Client: What surface of the target does this binder cover?

Consultant: A stretch of strands and neighboring loops on GldH, a gliding motility lipoprotein from Bacteroidota, with aromatic side chains flanked by charged ones. The structures are modeled, and every effect on binding is an estimate that no experiment has checked.

Client: Here is the target: MRRVVLLFLIIASLAACDRNRIFESYEEIHKDGWGKDTVLVFNFDIQDTVQAHNLYINLRNKGNYPYSNIWLFLSVDSPDGTSLPDTVEFTLADNAGKWLGSGLGDLFDNQFIYRSNVYFPQRGTYQFNMQHGMRNEMLEGIRDVGIRVEKRK

And the starting minibinder, 64 residues long: MEVYRKEKEYVTYYLYFKNGELVDFELKSNITGKTDGPLPEADKKSLEFIKSLPFTDLVLIEEE

Computed backbone of the complex, before any changes:
């Protein structure tokens, strides 16, 4: 009896750790770099059109990334095909060149808030598209890029 | 040549038009006011992306 109750509490606790996550996934960047024409695509489903959500952009950079910043060109496509394009800049290193991401070795994990407290007015599959806006034809030093969609409260 | 500005919360856009066509742009982060890294460049593909943005209420700041 007591061991079963303890196991249930552990399982319930683990189930509640990330219960607000709708979607989280990463796309690995080719070892030769992130091509300027390479659009990363993330498809996620929304069932609750009256629930507020937070959208995060995740990015893991290597120590050989050549800049302190990254510009991203992105869009969110609704189930009806309506596209909402945008541009953003994120900071990867401080003024002294210290990587701001967390992690071990030569890999630095960054999570950026892109949008908070937003609603998805259509039920169905949304598509988040992302490409880099840096000057390089091939951008080296990014290991992977991802998004996270979670329910807000 | 006409130059328009659009100020958004985190990014200010300077858009350069010639004969009604976007030919150049400059992006400025509003977070620092000074960037320590490179800015996007107005190559063909970046221009196509910037043209897709749904700008409203552009402010004309220069005309020649």
């Amino acid at each position: 009896m007591r061991r079963v109750v303890l196991l249930f509490l552990i399982i319930a606790s683990l189930a509640a750790c990330d219960r607000n996550r709708i979607f989280e996934s990463y796309e690995e960047i080719h070892k030769d770099g992130w091509g300027k024409d390479t659009v990363l695509v993330f498809n996620f489903d929304i069932q609750d059109t009256v629930q507020a959500h937070n959208l995060y952009i995740n990015l893991r950079n290597k120590g050989n990334y050549p800049y302190s910043n990254i510009w991203l060109f992105l869009s969110v496509d609704s189930p009806d095909g309506t596209s909402l394009p945008d541009t953003v800049e994120f900071t990867l290193a401080d003024n002294a060149g210290k990587w701001l991401g967390s992690g071990l070795g030569d890999l630095f994990d960054n999570q950026f808030i892109y949008r908070s407290n937003v609603y998805f007015p259509q039920r169905g599959t949304y598509q988040f598209n992302m490409q880099h806006g840096m000057r390089n034809e091939m951008l080296e030093g990014i290991r992977d890029v991802g998004i996270r969609v979670e329910k807000r409260k | 040549m006409e130059v328009y500005r659009k100020e958004k919360e985190y990014v200010t856009y300077y858009l350069y038009f010639k004969n009604g066509e976007l030919v150049d742009f400059e992006l400025k982060s509003n977070i620092t006011g000074k960037t320590d890294g490179p800015l996007p460049e107005a190559d063909k593909k970046s221009l196509e992306f910037i043209k897709s943005l749904p700008f409203t209420d552009l402010v004309l700041i220069e005309e020649e």

The first trial changes the binder's L to E at position 39, in a loop whose backbone hydrogen-bonds to target R135. What happens?

Consultant: Predicted affinity is higher, so E39 is carried forward. The backbone bond remains, and the negative charge may suit the nearby arginine.

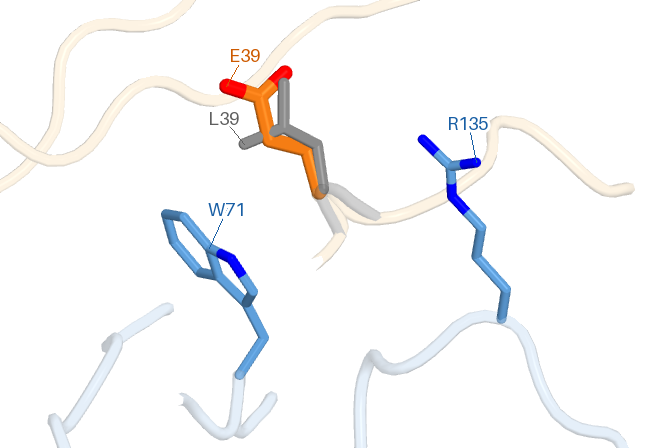
L to E at position 39 near target W71 and R135, with the old side chain gray, the new one orange and target residues blue. Only one of the repeated predictions is pictured each time, with dashes for its possible hydrogen bonds; the text counts only contacts that most of the models share.

Client: Building on the best design so far, what about Y to F at position 13, a strand residue hydrogen-bonded to target T87?

Consultant: Predicted affinity is far lower, with no reliable placement of the binder. Phenylalanine lacks only the hydroxyl, suggesting that this bond matters.

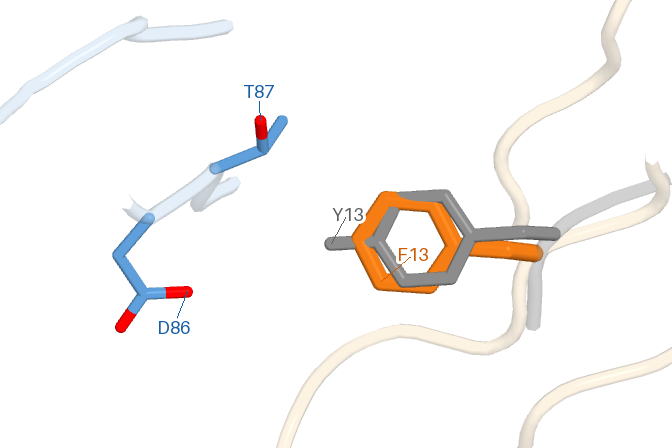
Y to F at position 13, with target D86 and T87.

Client: In the helix, S46 bonds to target K36 and touches F73, while binder F49 rests against target F73, L74, P85, D86 and T87. What about S to F at position 46 with F to Y at position 49?

Consultant: The pair is predicted to diminish binding greatly. No dependable pose emerges; added bulk at either site could be responsible.

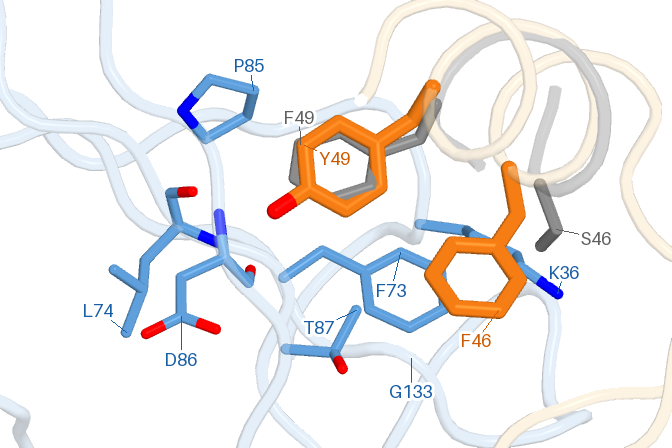
S to F at position 46 and F to Y at position 49, overlaid on the earlier pose near target K36, F73 and P85.

Client: And S to G at position 46, again with F to Y at position 49?

Consultant: Predicted affinity is again much lower, and the docking uncertain. Glycine may loosen the helix, or the shared tyrosine may be at fault.

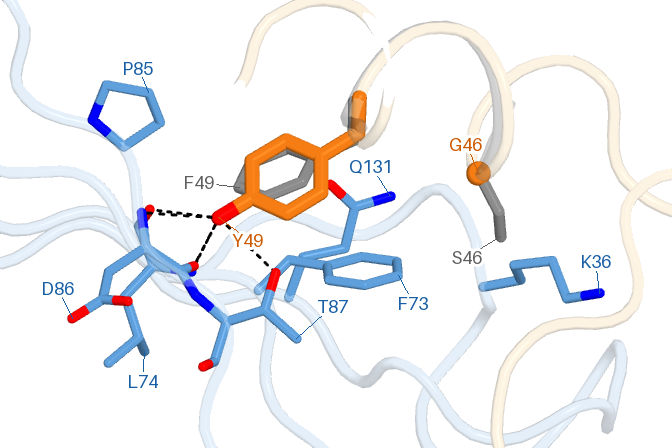
S to G at position 46 and F to Y at position 49, with target K36, F73 and P85.

Client: What about D to Q at position 43, a loop residue salt-bridged to target K36?

Consultant: This is predicted to diminish binding sharply, leaving no trustworthy pose. Neutral glutamine cannot form the salt bridge, which probably explains the loss.

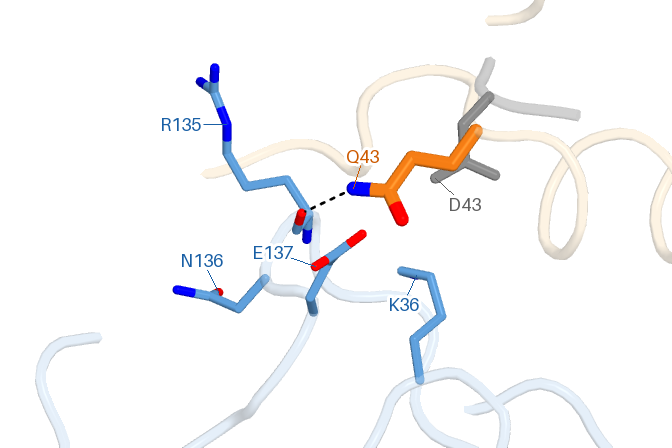
D to Q at position 43, with target K36 and R135.

Client: And E to K at position 41, in the loop against target R135?

Consultant: Predicted affinity is lower. The lysine still touches R135, where like charges probably repel. Binder T32 also loses a hydrogen bond to target E89.

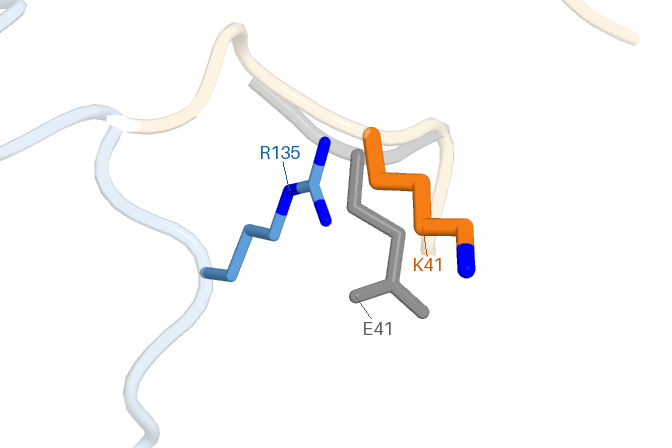
E to K at position 41, beside target R135.

Client: How about D to Y at position 43 with F to S at position 49, the partners of target K36 and the F73 patch?

Consultant: Predicted affinity is far lower, with no settled binding position. Losing both a charge and a large nonpolar ring may contribute.

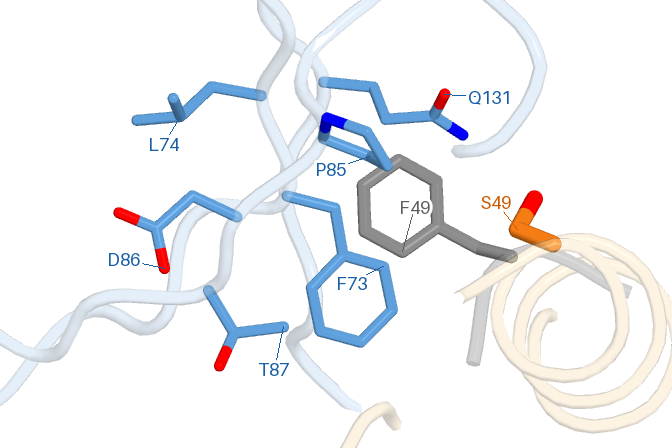
F to S at position 49, overlaid on the earlier pose near target F73, L74 and P85.

Client: What about D to N at position 43 with S to N at position 46? Both original residues bond to target K36.

Consultant: Together they are predicted to diminish binding severely, and the pose is unreliable. The missing negative charge is again a suspect, though it is not isolated here.

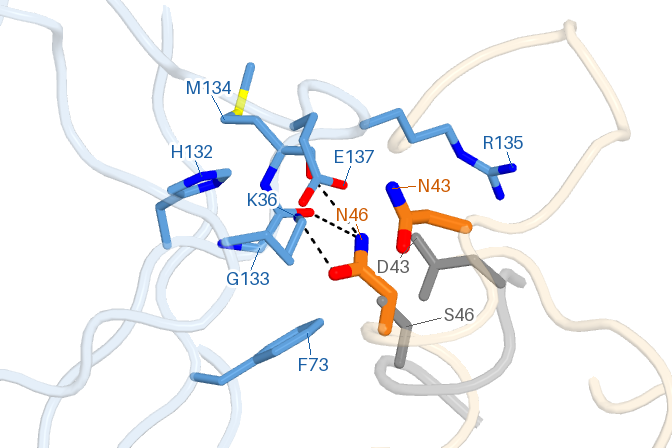
D to N at position 43 and S to N at position 46, with target K36 and F73.

Client: Loop residue P40 touches target W71, F73 and G133. What about P to F at position 40, plus S to W at position 46 beside target K36?

Consultant: Predicted affinity is much lower. No convincing complex forms, perhaps because large rings crowd spaces that held small residues.

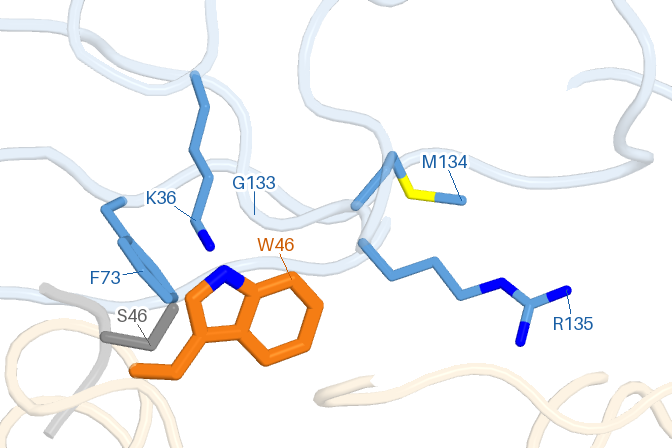
S to W at position 46, with target K36, F73 and G133.

Client: Next is L to P at position 27, on a strand against target W71 and T87, with L to H at position 53, in a loop against target P85 and D86.

Consultant: That is predicted to diminish binding greatly, with the placement unresolved. Proline may disrupt the strand, and histidine may pack less well than leucine.

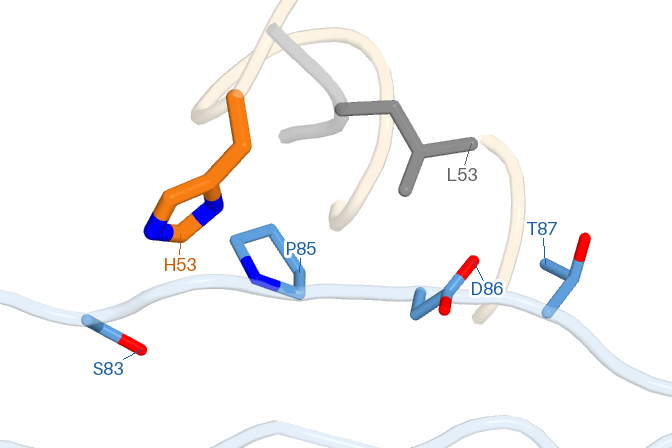
L to H at position 53, overlaid on the earlier pose near target P85 and D86.

Client: In the loops, what about K to E at position 8 with D to N at position 36? The lysine salt-bridges to target D86; the aspartate grazes target S68.

Consultant: The pair is predicted to boost binding, and both are kept. E8 has no lasting contact, while N36 lies against target W71 and bonds to the backbone of G133. The pose shifts: binder D24 salt-bridges to target R135, binder F25 meets target F73 and R135, and binder P38 loses contacts. The gains probably outweigh the losses, but neither substitution can be credited alone.

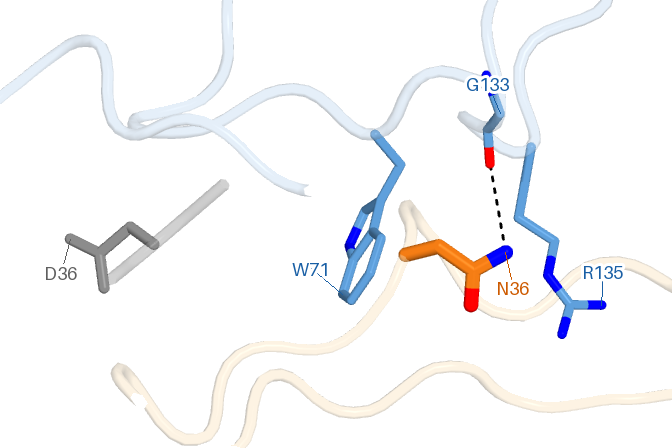
D to N at position 36 near target W71, G133 and R135, with the old binder overlaid on the new pose.

Client: From there, what about T to E at position 35, whose backbone bonds to target W71, with N to Q at position 36, the loop residue just introduced?

Consultant: Predicted affinity is far lower. Q36 keeps the bond to target G133 and touches R135, but neither position now holds target W71, a plausible cause.

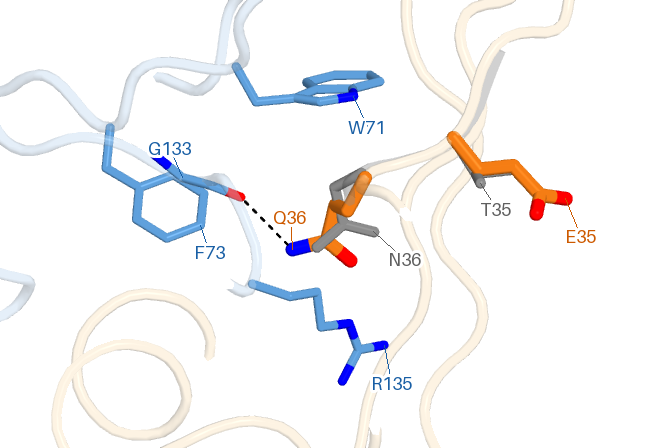
T to E at position 35 and N to Q at position 36, with target W71, G133 and R135.

Client: Strand residue S29 touches target W71 and bonds to E89. How about S to T at position 29, with L to Y at position 53 against target P85?

Consultant: These are predicted to diminish binding heavily, and no clear pose results. Either site may lack room for a larger side chain.

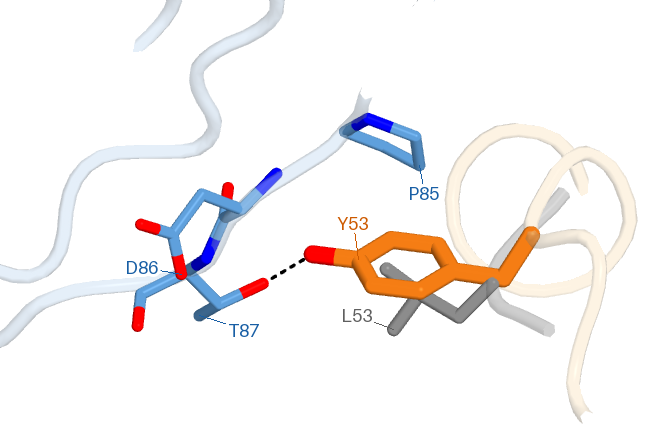
L to Y at position 53, with target P85, D86 and T87.

Client: And P to S at position 38 with A to E at position 42, loop residues that only brush target R135?

Consultant: Predicted affinity is lower. S38 still brushes R135 and E42 has no stable partner, while binder K45 and S46 gain packing against target K36 and F73, respectively. The contacts don't explain the decline.

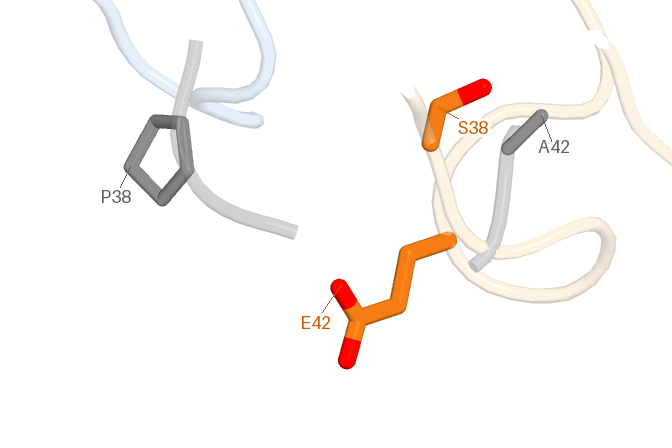
P to S at position 38 and A to E at position 42, with the old binder overlaid on the new pose.

Client: What does L to Q at position 53, against target P85, do alone?

Consultant: It is predicted to diminish binding greatly, although glutamine still touches P85 and adds a hydrogen bond to target T87. Leucine's nonpolar packing seems worth more than that bond.

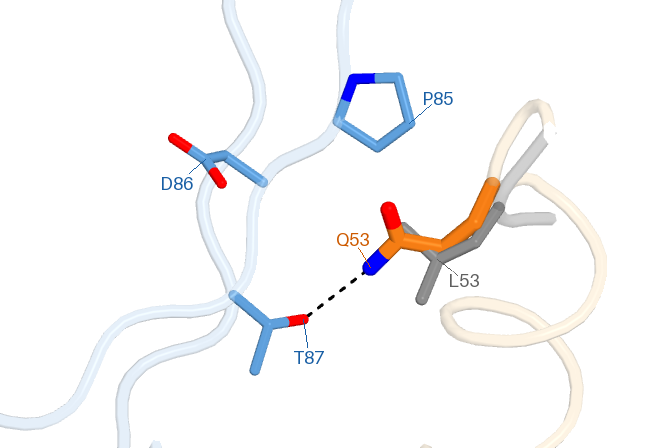
L to Q at position 53, with target P85, D86 and T87.

Client: What about N to D at position 19, in a loop without regular target contact, and P to K at position 38, which skims target R135?

Consultant: Predicted affinity is higher, making this the best design so far. Contacts at both positions are essentially unchanged, so the reason is unclear.

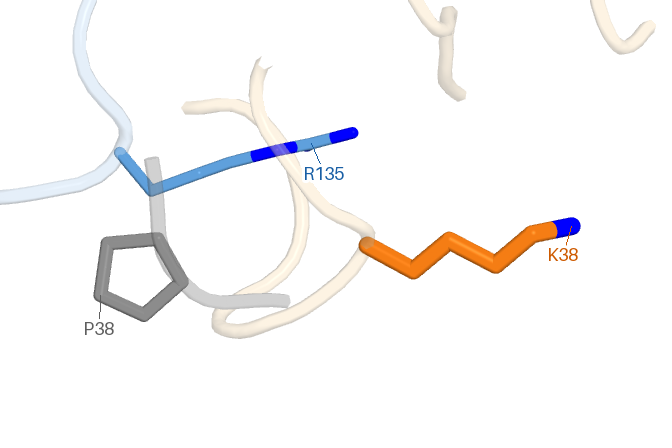
P to K at position 38 near target R135, with the old binder overlaid on the new pose.

Client: And E to K at position 2, a strand residue with no consistent target contact?

Consultant: Predicted affinity is about the same, so E2 stays. Lysine finds no partner either, which probably explains the indifference.

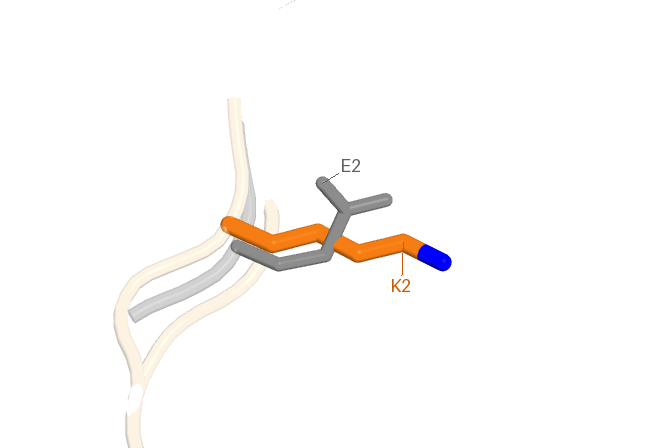
E to K at position 2 of the binder.

Client: What about F to Y at position 49 by itself? The phenylalanine now lies against target F73, L74, P85 and D86.

Consultant: Predicted affinity is far lower. Tyrosine retains only the F73 contact, suggesting that its hydroxyl fits this largely nonpolar patch poorly. It may have hurt the earlier pairs too.

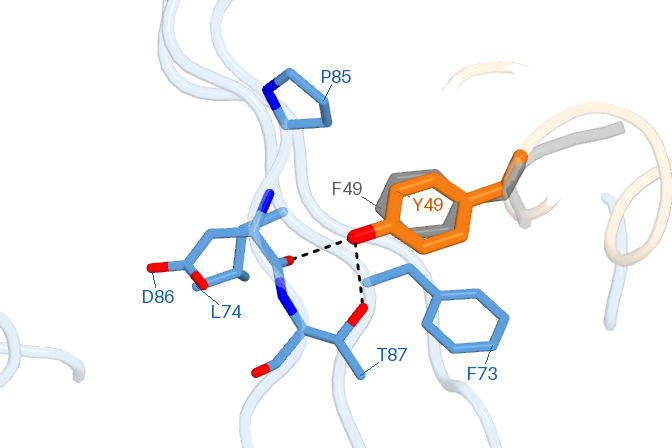
F to Y at position 49, with target F73, L74, P85 and D86.

Client: Which design is best overall?

Consultant: The one carrying E8, D19, N36, K38 and E39, with a confidently modeled interface and predicted affinity far higher than at the start: MEVYRKEEEYVTYYLYFKDGELVDFELKSNITGKTNGKEPEADKKSLEFIKSLPFTDLVLIEEE

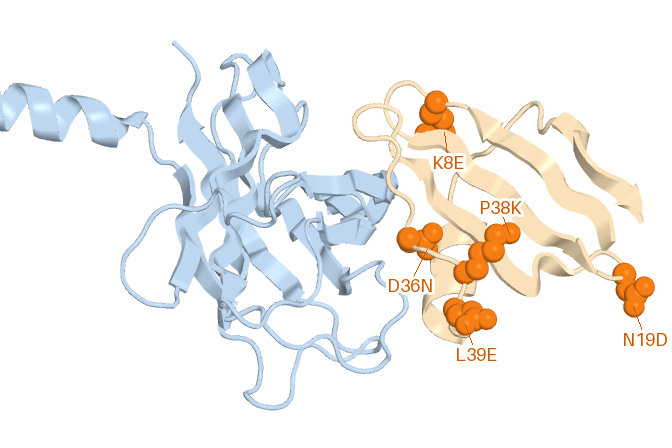
The final complex, with the target pale blue, the binder pale orange and side chains that differ from the start as orange spheres.

Client: So what does this target want from a binder?

Consultant: The predictions favor nonpolar packing, with binder F49 on the patch around target F73 and binder L53 on target P85. Binder V11, F25, L27 and I50 also cover target W71 or F73, though no trial isolates them.

Around that core, they favor Y13's hydroxyl for target T87, small S29 for target E89, compact N36 against target W71, and D43 and small S46 near target K36. D43's advantage predates the pose shift, however; it ends up touching K36 without the salt bridge, close to target D37's like charge. Target R135 is held by binder D24 and backbone hydrogen bonds.

The predictions discourage adding polarity at positions 49 and 53, removing the hydroxyl at 13, and placing a positive charge at 41. Bulk at 46 and proline at 27 also look unfavorable, but only on the evidence of paired substitutions.